# Variants of a minibinder against interleukin-4

The target was interleukin-4 from *Cercocebus atys*.

Target sequence: HNCHIALREIIETLNSLTEQKTLCTKLTITDILAASKNTTEKETFCRAATVLRQFYSHHEKDTRCLGASAQQFHRHKQLIRFLKRLDRNLWGLAGLNSCPVKEASQSTLEDFLERLKTIMREKYSKCSS

Starting binder sequence: GNKAIERKIRILEAKIAKLRKYIKDNPDDPKMEELQKQLYKLEFEALDARDELKFRRRMAAAQ

Backbone model:
């Protein structure tokens, strides 16, 4: 199984994302992961992917994020690419058809990504080699 | 499927090559910032497609 391969890619992507400091990582998101109790591992992956998908679906063409300069445009495109990569890997690990919507809280994308990185590192340490 | 993604990548890479040549041949173009954004847009479309293809190939190999 590809447990450690997928988790490694997720962690590497999160490391790259959390080193970026852009205006749009400070935007508030609906965090359906943080409010969860007794959540299965597969639900964790699924809910995380949902949060990321909602962000990039809403903000991929957001002119506040794209900016006027080619450099800012590049940074936002890279942010969106990495969020899509995370979504794919998390959804693949989940193996579910849907994520039931439960309680939600609010977080910035930046804070969510840091929390997600911690969670994925813990799961990687428990993944059999 | 994977062949559709591969075709998309080939089309994007051809467009990227043409735009890079234009930028190289026209360094004084007054809309250089816009041309660079267009180039980045195409480059990231190709990178995203390559990420998807890599993921699909990994999932297929796991079966």
């Amino acid at each position: 199984h590809n447990c450690h391969i997928a988790l490694r890619e997720i962690i590497e992507t999160l490391n790259s994302l959390t080193e970026q400091k852009t205006l749009c990582t400070k935007l508030t998101i609906t965090d359906i992961l943080a409010a969860s109790k007794n959540t299965t591992e597969k639900e964790t992956f699924c809910r995380a992917a949902t949060v990321l998908r909602q962000f990039y679906s809403h903000h991929e063409k957001d002119t506040r994020c794209l900016g006027a300069s080619a450099q800012q445009f590049h940074r936002h495109k890279q942010l969106i690419r990495f969020l899509k990569r995370l979504d794919r890997n998390l959804w693949g690990l989940a193996g579910l058809n849907s994520c039931p919507v439960k309680e939600a809280s609010q977080s910035t994308l930046e804070d969510f990504l840091e929390r997600l990185k911690t969670i994925m590192r813990e799961k990687y340490s428990k993944c059999s080699s | 499927g994977n062949k559709a993604i591969e075709r998309k990548i080939r089309i994007l890479e051809a467009k990227i090559a043409k735009l890079r040549k234009y930028i190289k041949d026209n360094p004084d173009d007054p809309k250089m910032e816009e041309l660079q954004k267009q180039l980045y847009k195409l480059e990231f479309e190709a990178l995203d497609a390559r990420d998807e293809l890599k993921f699909r190939r990994r999932m297929a190999a796991a079966q």

All structures and shifts in binding were computed predictions, and none was confirmed by measurement.

## F44H

Judged against the starting design, the F44H mutant's predicted hold on the target was far firmer. Phe44, in the binder's second helix, had rested against target His74, Lys77, Gln78 and Arg81. Histidine kept these neighbours and formed hydrogen bonds to His74 and Arg81, suggesting that a small polar ring suited this polar patch in the starting background. The mutant became the incumbent, the design on which further changes were made.

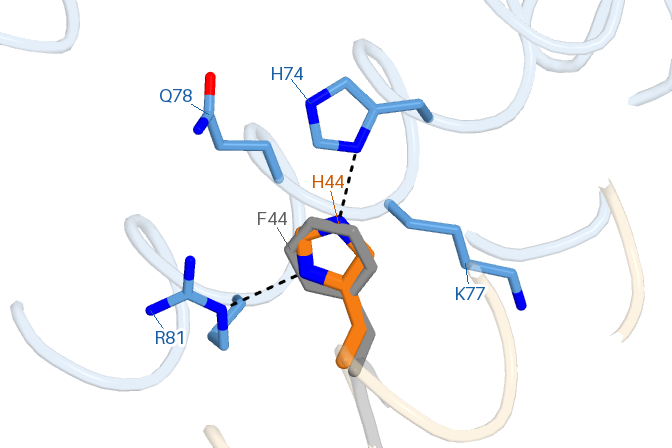
F44H is shown with the old side chain in gray, the new one in orange and target His74, Lys77, Gln78 and Arg81 in blue. Here and below, any dashes link polar atoms that lie close in one sampled model; some don't hold up in repeat predictions, and the text doesn't count them.

## E33F

For the E33F mutant, predicted affinity fell relative to the incumbent. Binder Glu33, early in the second helix, had hydrogen-bonded to the backbone of target Ala70. Phenylalanine lay against target Ala68, Ser69 and Ala70 but could not supply that bond, and binder Lys37 lost its own bond to the Ala68 backbone. Nonpolar contact apparently did not compensate, and Glu33 was retained.

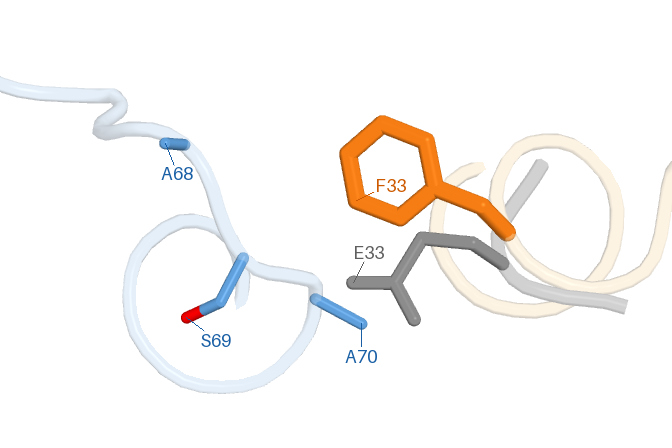
E33F is shown beside target Ala68, Ser69 and Ala70.

## E52Q

The modelled interface after E52Q was plausibly a little more stable. Both side chains at this second-helix position only grazed target Arg88, so the local contacts did not explain the gain, although binder Phe55 newly reached target Asn89. The change was carried forward.

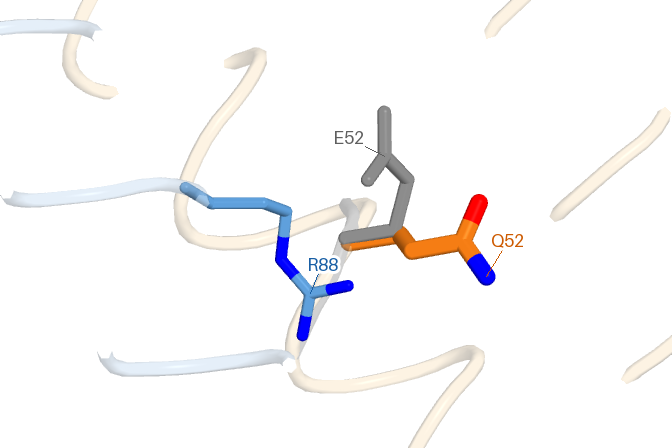
E52Q is shown beside target Arg88.

## D29H, Q36L, K41S and L47G

Carrying D29H, Q36L, K41S and L47G, the binder was predicted to bind much like the incumbent. Its loop position 29 made no lasting target contact. In its second helix, Leu36 met target Ala70 more fully than glutamine had, Ser41 preserved contact with target Phe73, and Gly47 gave up most of leucine's contact with target Arg81. Gains and losses may have cancelled, and the set was not adopted.

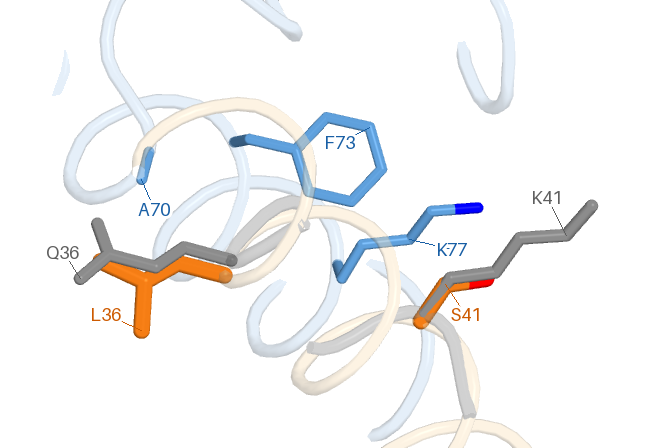
K41S and Q36L are shown with target Ala70, Phe73 and Lys77.

## L47E, Q52D, K54N and F55Y

Following L47E, Q52D, K54N and F55Y, predicted affinity decreased sharply, and the incumbent stood. Binder Leu47 had touched target Arg81, binder Gln52 and Phe55 had lain by target Arg88, and binder Lys54 had formed a salt bridge with target Glu9. The mutant could not be placed reliably on the target, and no single change could be blamed.

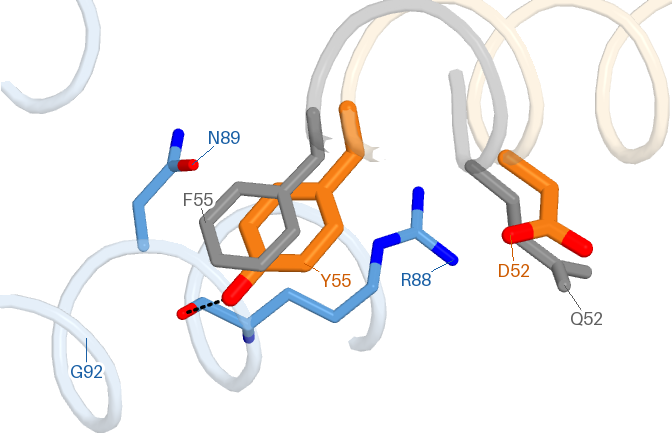
F55Y and Q52D are shown with target Arg88, Asn89 and Gly92.

## H44Y

According to the model, H44Y probably lowered affinity. The longer tyrosine hydrogen-bonded to target Glu60 and Lys84, replacing histidine's bonds to His74 and Arg81. Binder Asp48 and Arg58 also lost their packing against target Arg81 and Ile5, respectively. The new bonds seemed insufficient in this background, and His44 was kept.

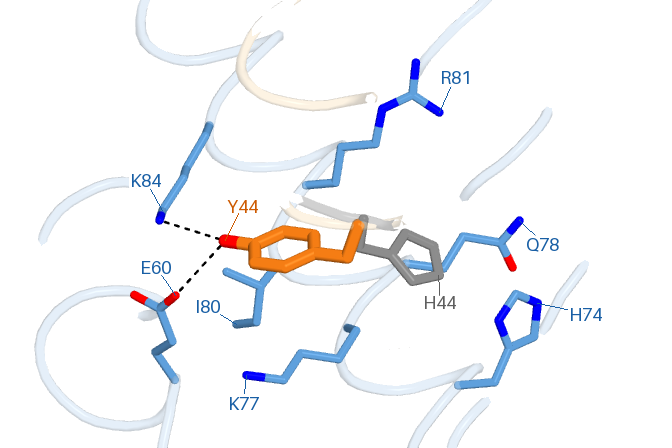
H44Y is shown among target Glu60, His74, Lys77, Arg81 and Lys84.

## Q36I

Compared with the incumbent's, the Q36I mutant's predicted grip was far looser, and it was set aside. Binder Gln36 had only brushed target Ala70, and no dependable arrangement emerged with isoleucine. A side chain branched near the backbone can fit awkwardly in a helix, but the contacts did not account for so large a loss.

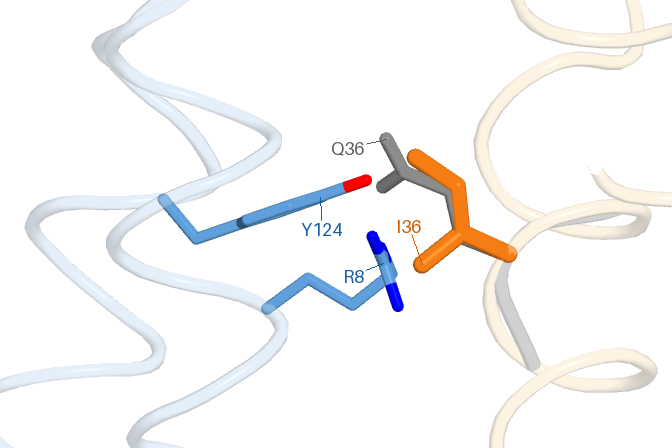
Q36I is shown with target Arg8 and Tyr124, the old binder superimposed on the new pose.

## H44F

For the H44F reversion, computed affinity fell steeply. Phenylalanine still touched target His74, Lys77, Gln78 and Arg81, but without histidine's hydrogen bonds. This mirrored the first mutant and supported a role for those bonds in this background. His44 stayed.

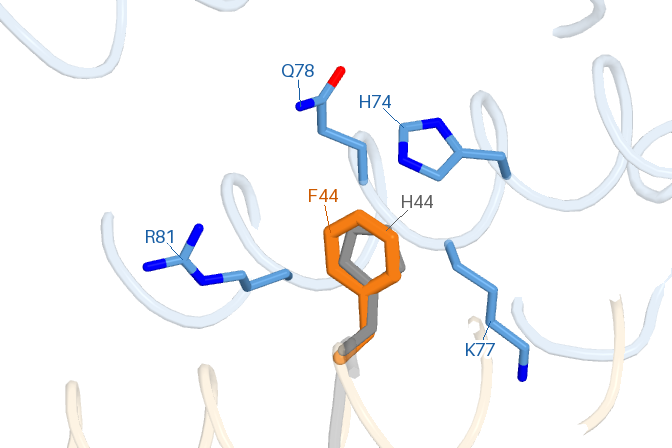
H44F is shown among target His74, Lys77, Gln78 and Arg81.

## L47G

After L47G alone, the modelled interface was plausibly much less stable, so leucine remained. Glycine removed the side chain that had leaned on target Arg81, and the binder's position became uncertain. Lost packing or a more flexible helix may have contributed, although the same change had been tolerated alongside D29H, Q36L and K41S, implying that its cost depended on context.

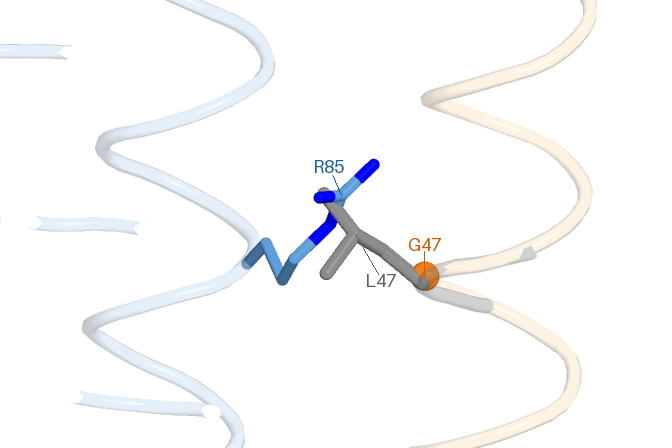
L47G is shown with target Arg85, the old binder superimposed on the new pose.

## K41S

With K41S, the binder was expected to bind like the incumbent. Serine touched target Phe73 as lysine had, suggesting that neither length nor positive charge was needed here. The incumbent was unchanged.

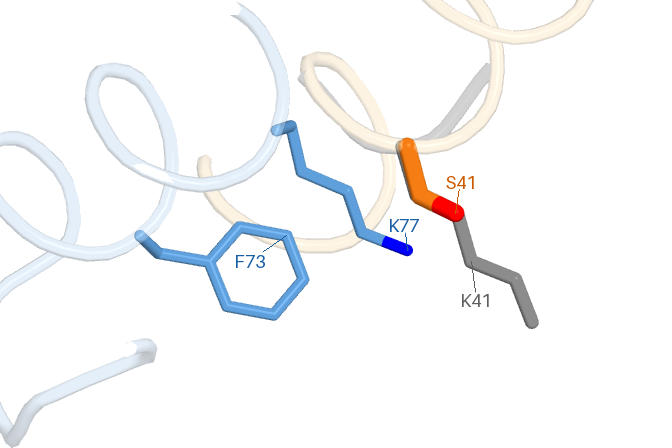
K41S is shown beside target Phe73 and Lys77.

## E13D, Q36L, K41S and H44Y

Predicted affinity was maintained following E13D, Q36L, K41S and H44Y. Binder position 13, in the first helix, lay outside the interface. Leu36 and Ser41 met target Ala70 and Phe73, respectively, while Tyr44 bonded to target Glu60 and Lys84 and also reached Ile80. Salt bridges from binder Asp51 to target Arg85 and from binder Lys54 to target Glu9 were lost. The accompanying changes apparently offset tyrosine's earlier penalty, but the incumbent was retained.

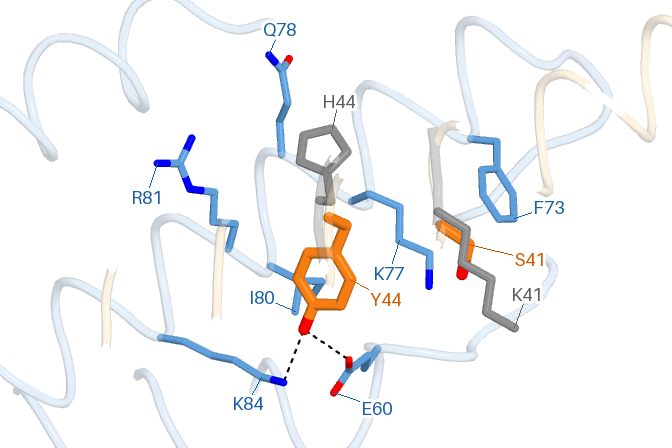
H44Y and K41S are shown with target Glu60, Phe73, Lys77, Ile80, Arg81 and Lys84.

## Q36L, K41S, H44Y and L47G

In the model, combining Q36L, K41S, H44Y and L47G probably boosted affinity. Binder Leu36, Ser41 and Tyr44 made the same contacts as in the preceding mutant, while Gly47 replaced leucine's packing with a backbone hydrogen bond to target Arg81. The salt bridges of binder Asp51 and Lys54 survived, and Phe55 extended to target Gly92.

H44Y and L47G had each been unfavorable alone. Because they sit about one helical turn apart, removing leucine may have let tyrosine and target Arg81 settle differently, but the gain could be assigned only to the set. All four changes entered the new incumbent.

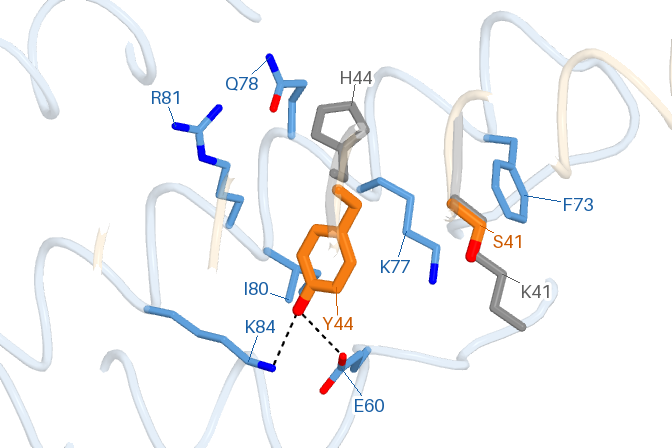
H44Y and K41S are shown amid target Glu60, Phe73, Lys77, Ile80, Arg81 and Lys84.

## E33H, Y40L, S41E and Q52W

Against this incumbent, the mutant bearing E33H, Y40L, S41E and Q52W had a looser predicted hold. Binder His33 bonded to the backbone of target Ala68 instead of Ala70, and binder Glu41 gained a salt bridge to target Lys77. Leu40 and Trp52 kept their predecessors' partners. However, binder Leu36 and Lys37 both lost contact with Ala70, and Lys37 lost its bond to Ala68. As with E33F, disturbed anchoring near this target loop was a possible cause, though the changes were not separated. None was kept.

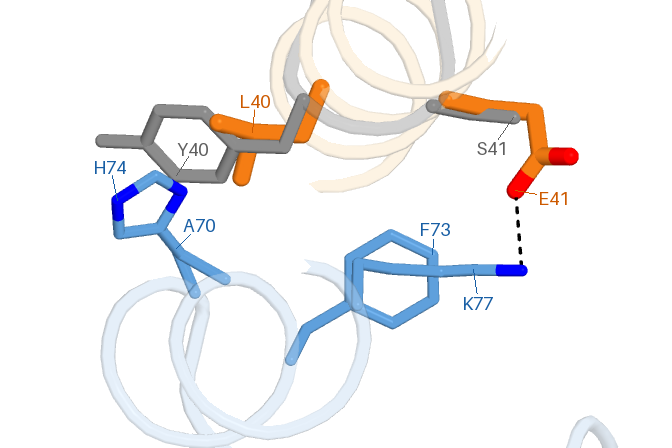
Y40L and S41E are shown with target Ala70, Phe73, His74 and Lys77.

## E13D, A17K, D28G and Y44F

For the mutant combining E13D, A17K, D28G and Y44F, predicted affinity stayed level, and the incumbent remained. The first three positions, in the binder's first helix and loop, did not engage the target. Phe44 lost the hydroxyl's bonds to target Glu60 and Lys84 but rested against Lys77, Ile80, Arg81 and Lys84. In this background, ring packing seemed to matter more than hydrogen bonding.

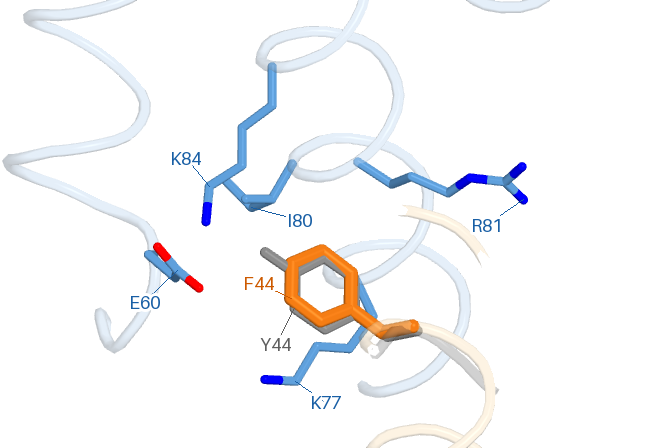
Y44F is shown among target Glu60, Lys77, Ile80, Arg81 and Lys84.

## Q38L

The computed interface after Q38L was plausibly as stable as before. Although it belonged to the binder's second helix, position 38 had no persistent target contact with either side chain. The change was not kept.

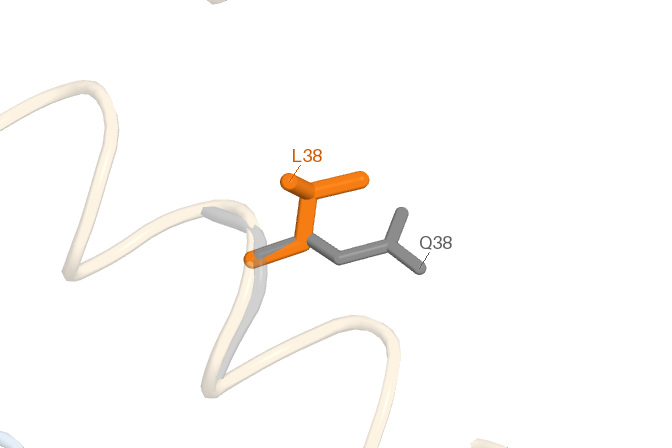
Q38L is shown with no target residue near enough to draw.

## G47E

Carrying G47E, the binder was predicted to bind worse than the incumbent. Glutamate lay against target Arg81 without forming a salt bridge, and glycine's backbone hydrogen bond disappeared. A side chain here may have obstructed that close approach, despite its complementary charge. Gly47 was retained.

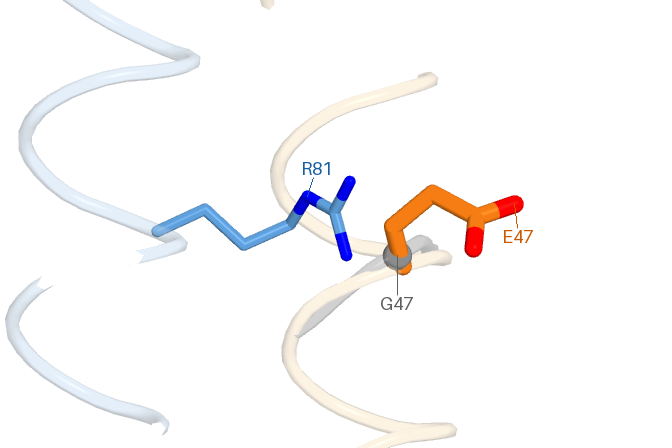
G47E is shown beside target Arg81.

## N2D, R20E, D29H and L36K

Following N2D, R20E, D29H and L36K, computed affinity was maintained and the incumbent stood. Binder positions 2, 20 and 29 lay off the interface. Lys36 touched target Ala70 as leucine had, perhaps through the nonpolar stretch of its side chain.

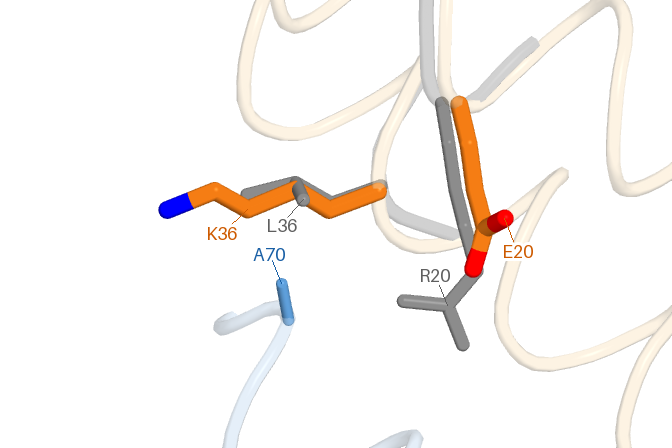
L36K and R20E are shown with target Ala70.

## F55D

By the model's account, F55D probably lowered affinity greatly. Phe55, late in the binder's second helix, had covered target Arg88, Asn89 and Gly92. Aspartate exchanged that packing for a salt bridge to Arg88, while binder Asp51 and Arg58 lost their bridges to target Arg85 and Glu9, respectively. The new charge pair appeared a poor substitute for a broad ring, and Phe55 stayed.

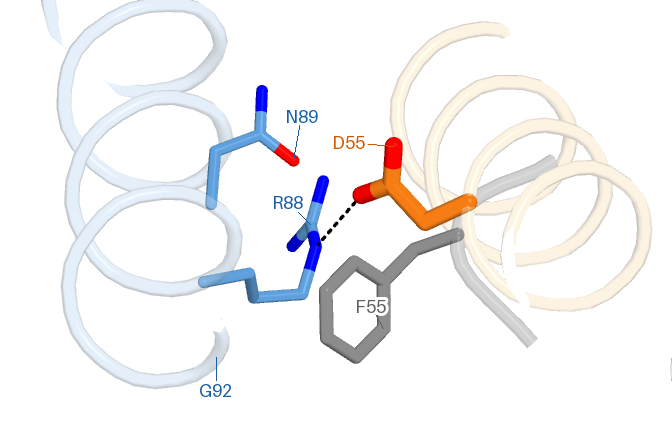
F55D is shown beside target Arg88, Asn89 and Gly92.

## R20E

The R20E mutant's predicted hold was neither firmer nor looser than the incumbent's. This charge reversal in the binder's first helix involved no stable target contact before or after, and it was not adopted.

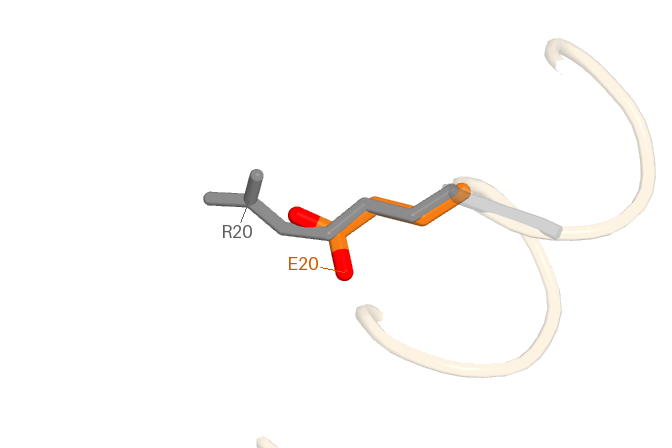
R20E is shown with no target residue near enough to draw.

## Q36L, K41S, F44Y, L47G and E52Q together

The best design overall differed from the start by these five changes and was predicted to bind far better, with a confidently modelled interface.

Final binder sequence: GNKAIERKIRILEAKIAKLRKYIKDNPDDPKMEELLKQLYSLEYEAGDARDQLKFRRRMAAAQ

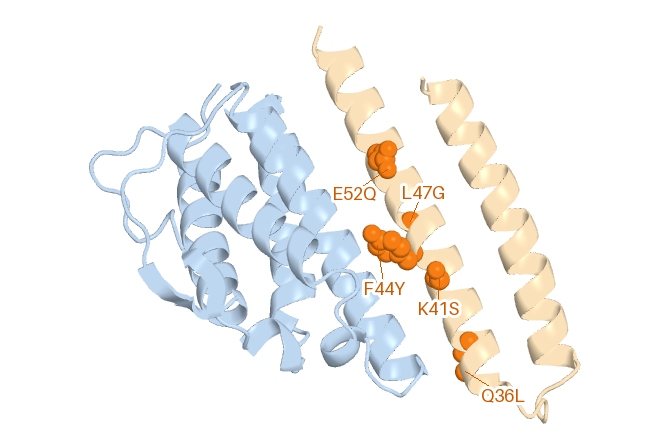
The final complex is shown with the target in pale blue, the binder in pale orange and the side chains that differ from the start as orange spheres.

The predictions favored an interface carried by the binder's second helix. At one end, Glu33 and Lys37 supplied hydrogen bonds to the target backbone at Ala70 and Ala68, and Tyr40 covered target Ala70, Phe73 and His74. Binder position 36 accepted leucine or lysine, and position 41 lysine or serine. In the middle, histidine was preferred at position 44 in the original surroundings, whereas tyrosine or phenylalanine served well together with Leu36, Ser41 and Gly47. At the other end, the favored design paired acidic Asp48 and Asp51 with target Arg81, Arg85 and Arg88, and basic Lys54 and Arg58 with target Glu9, although none of these binder residues was varied alone. Its aromatic Phe55 lay across target Arg88, Asn89 and Gly92.

The predictions argued against phenylalanine at binder position 33, isoleucine at 36, glutamate at 47 and aspartate at 55, and against introducing Tyr44 or Gly47 without the accompanying changes.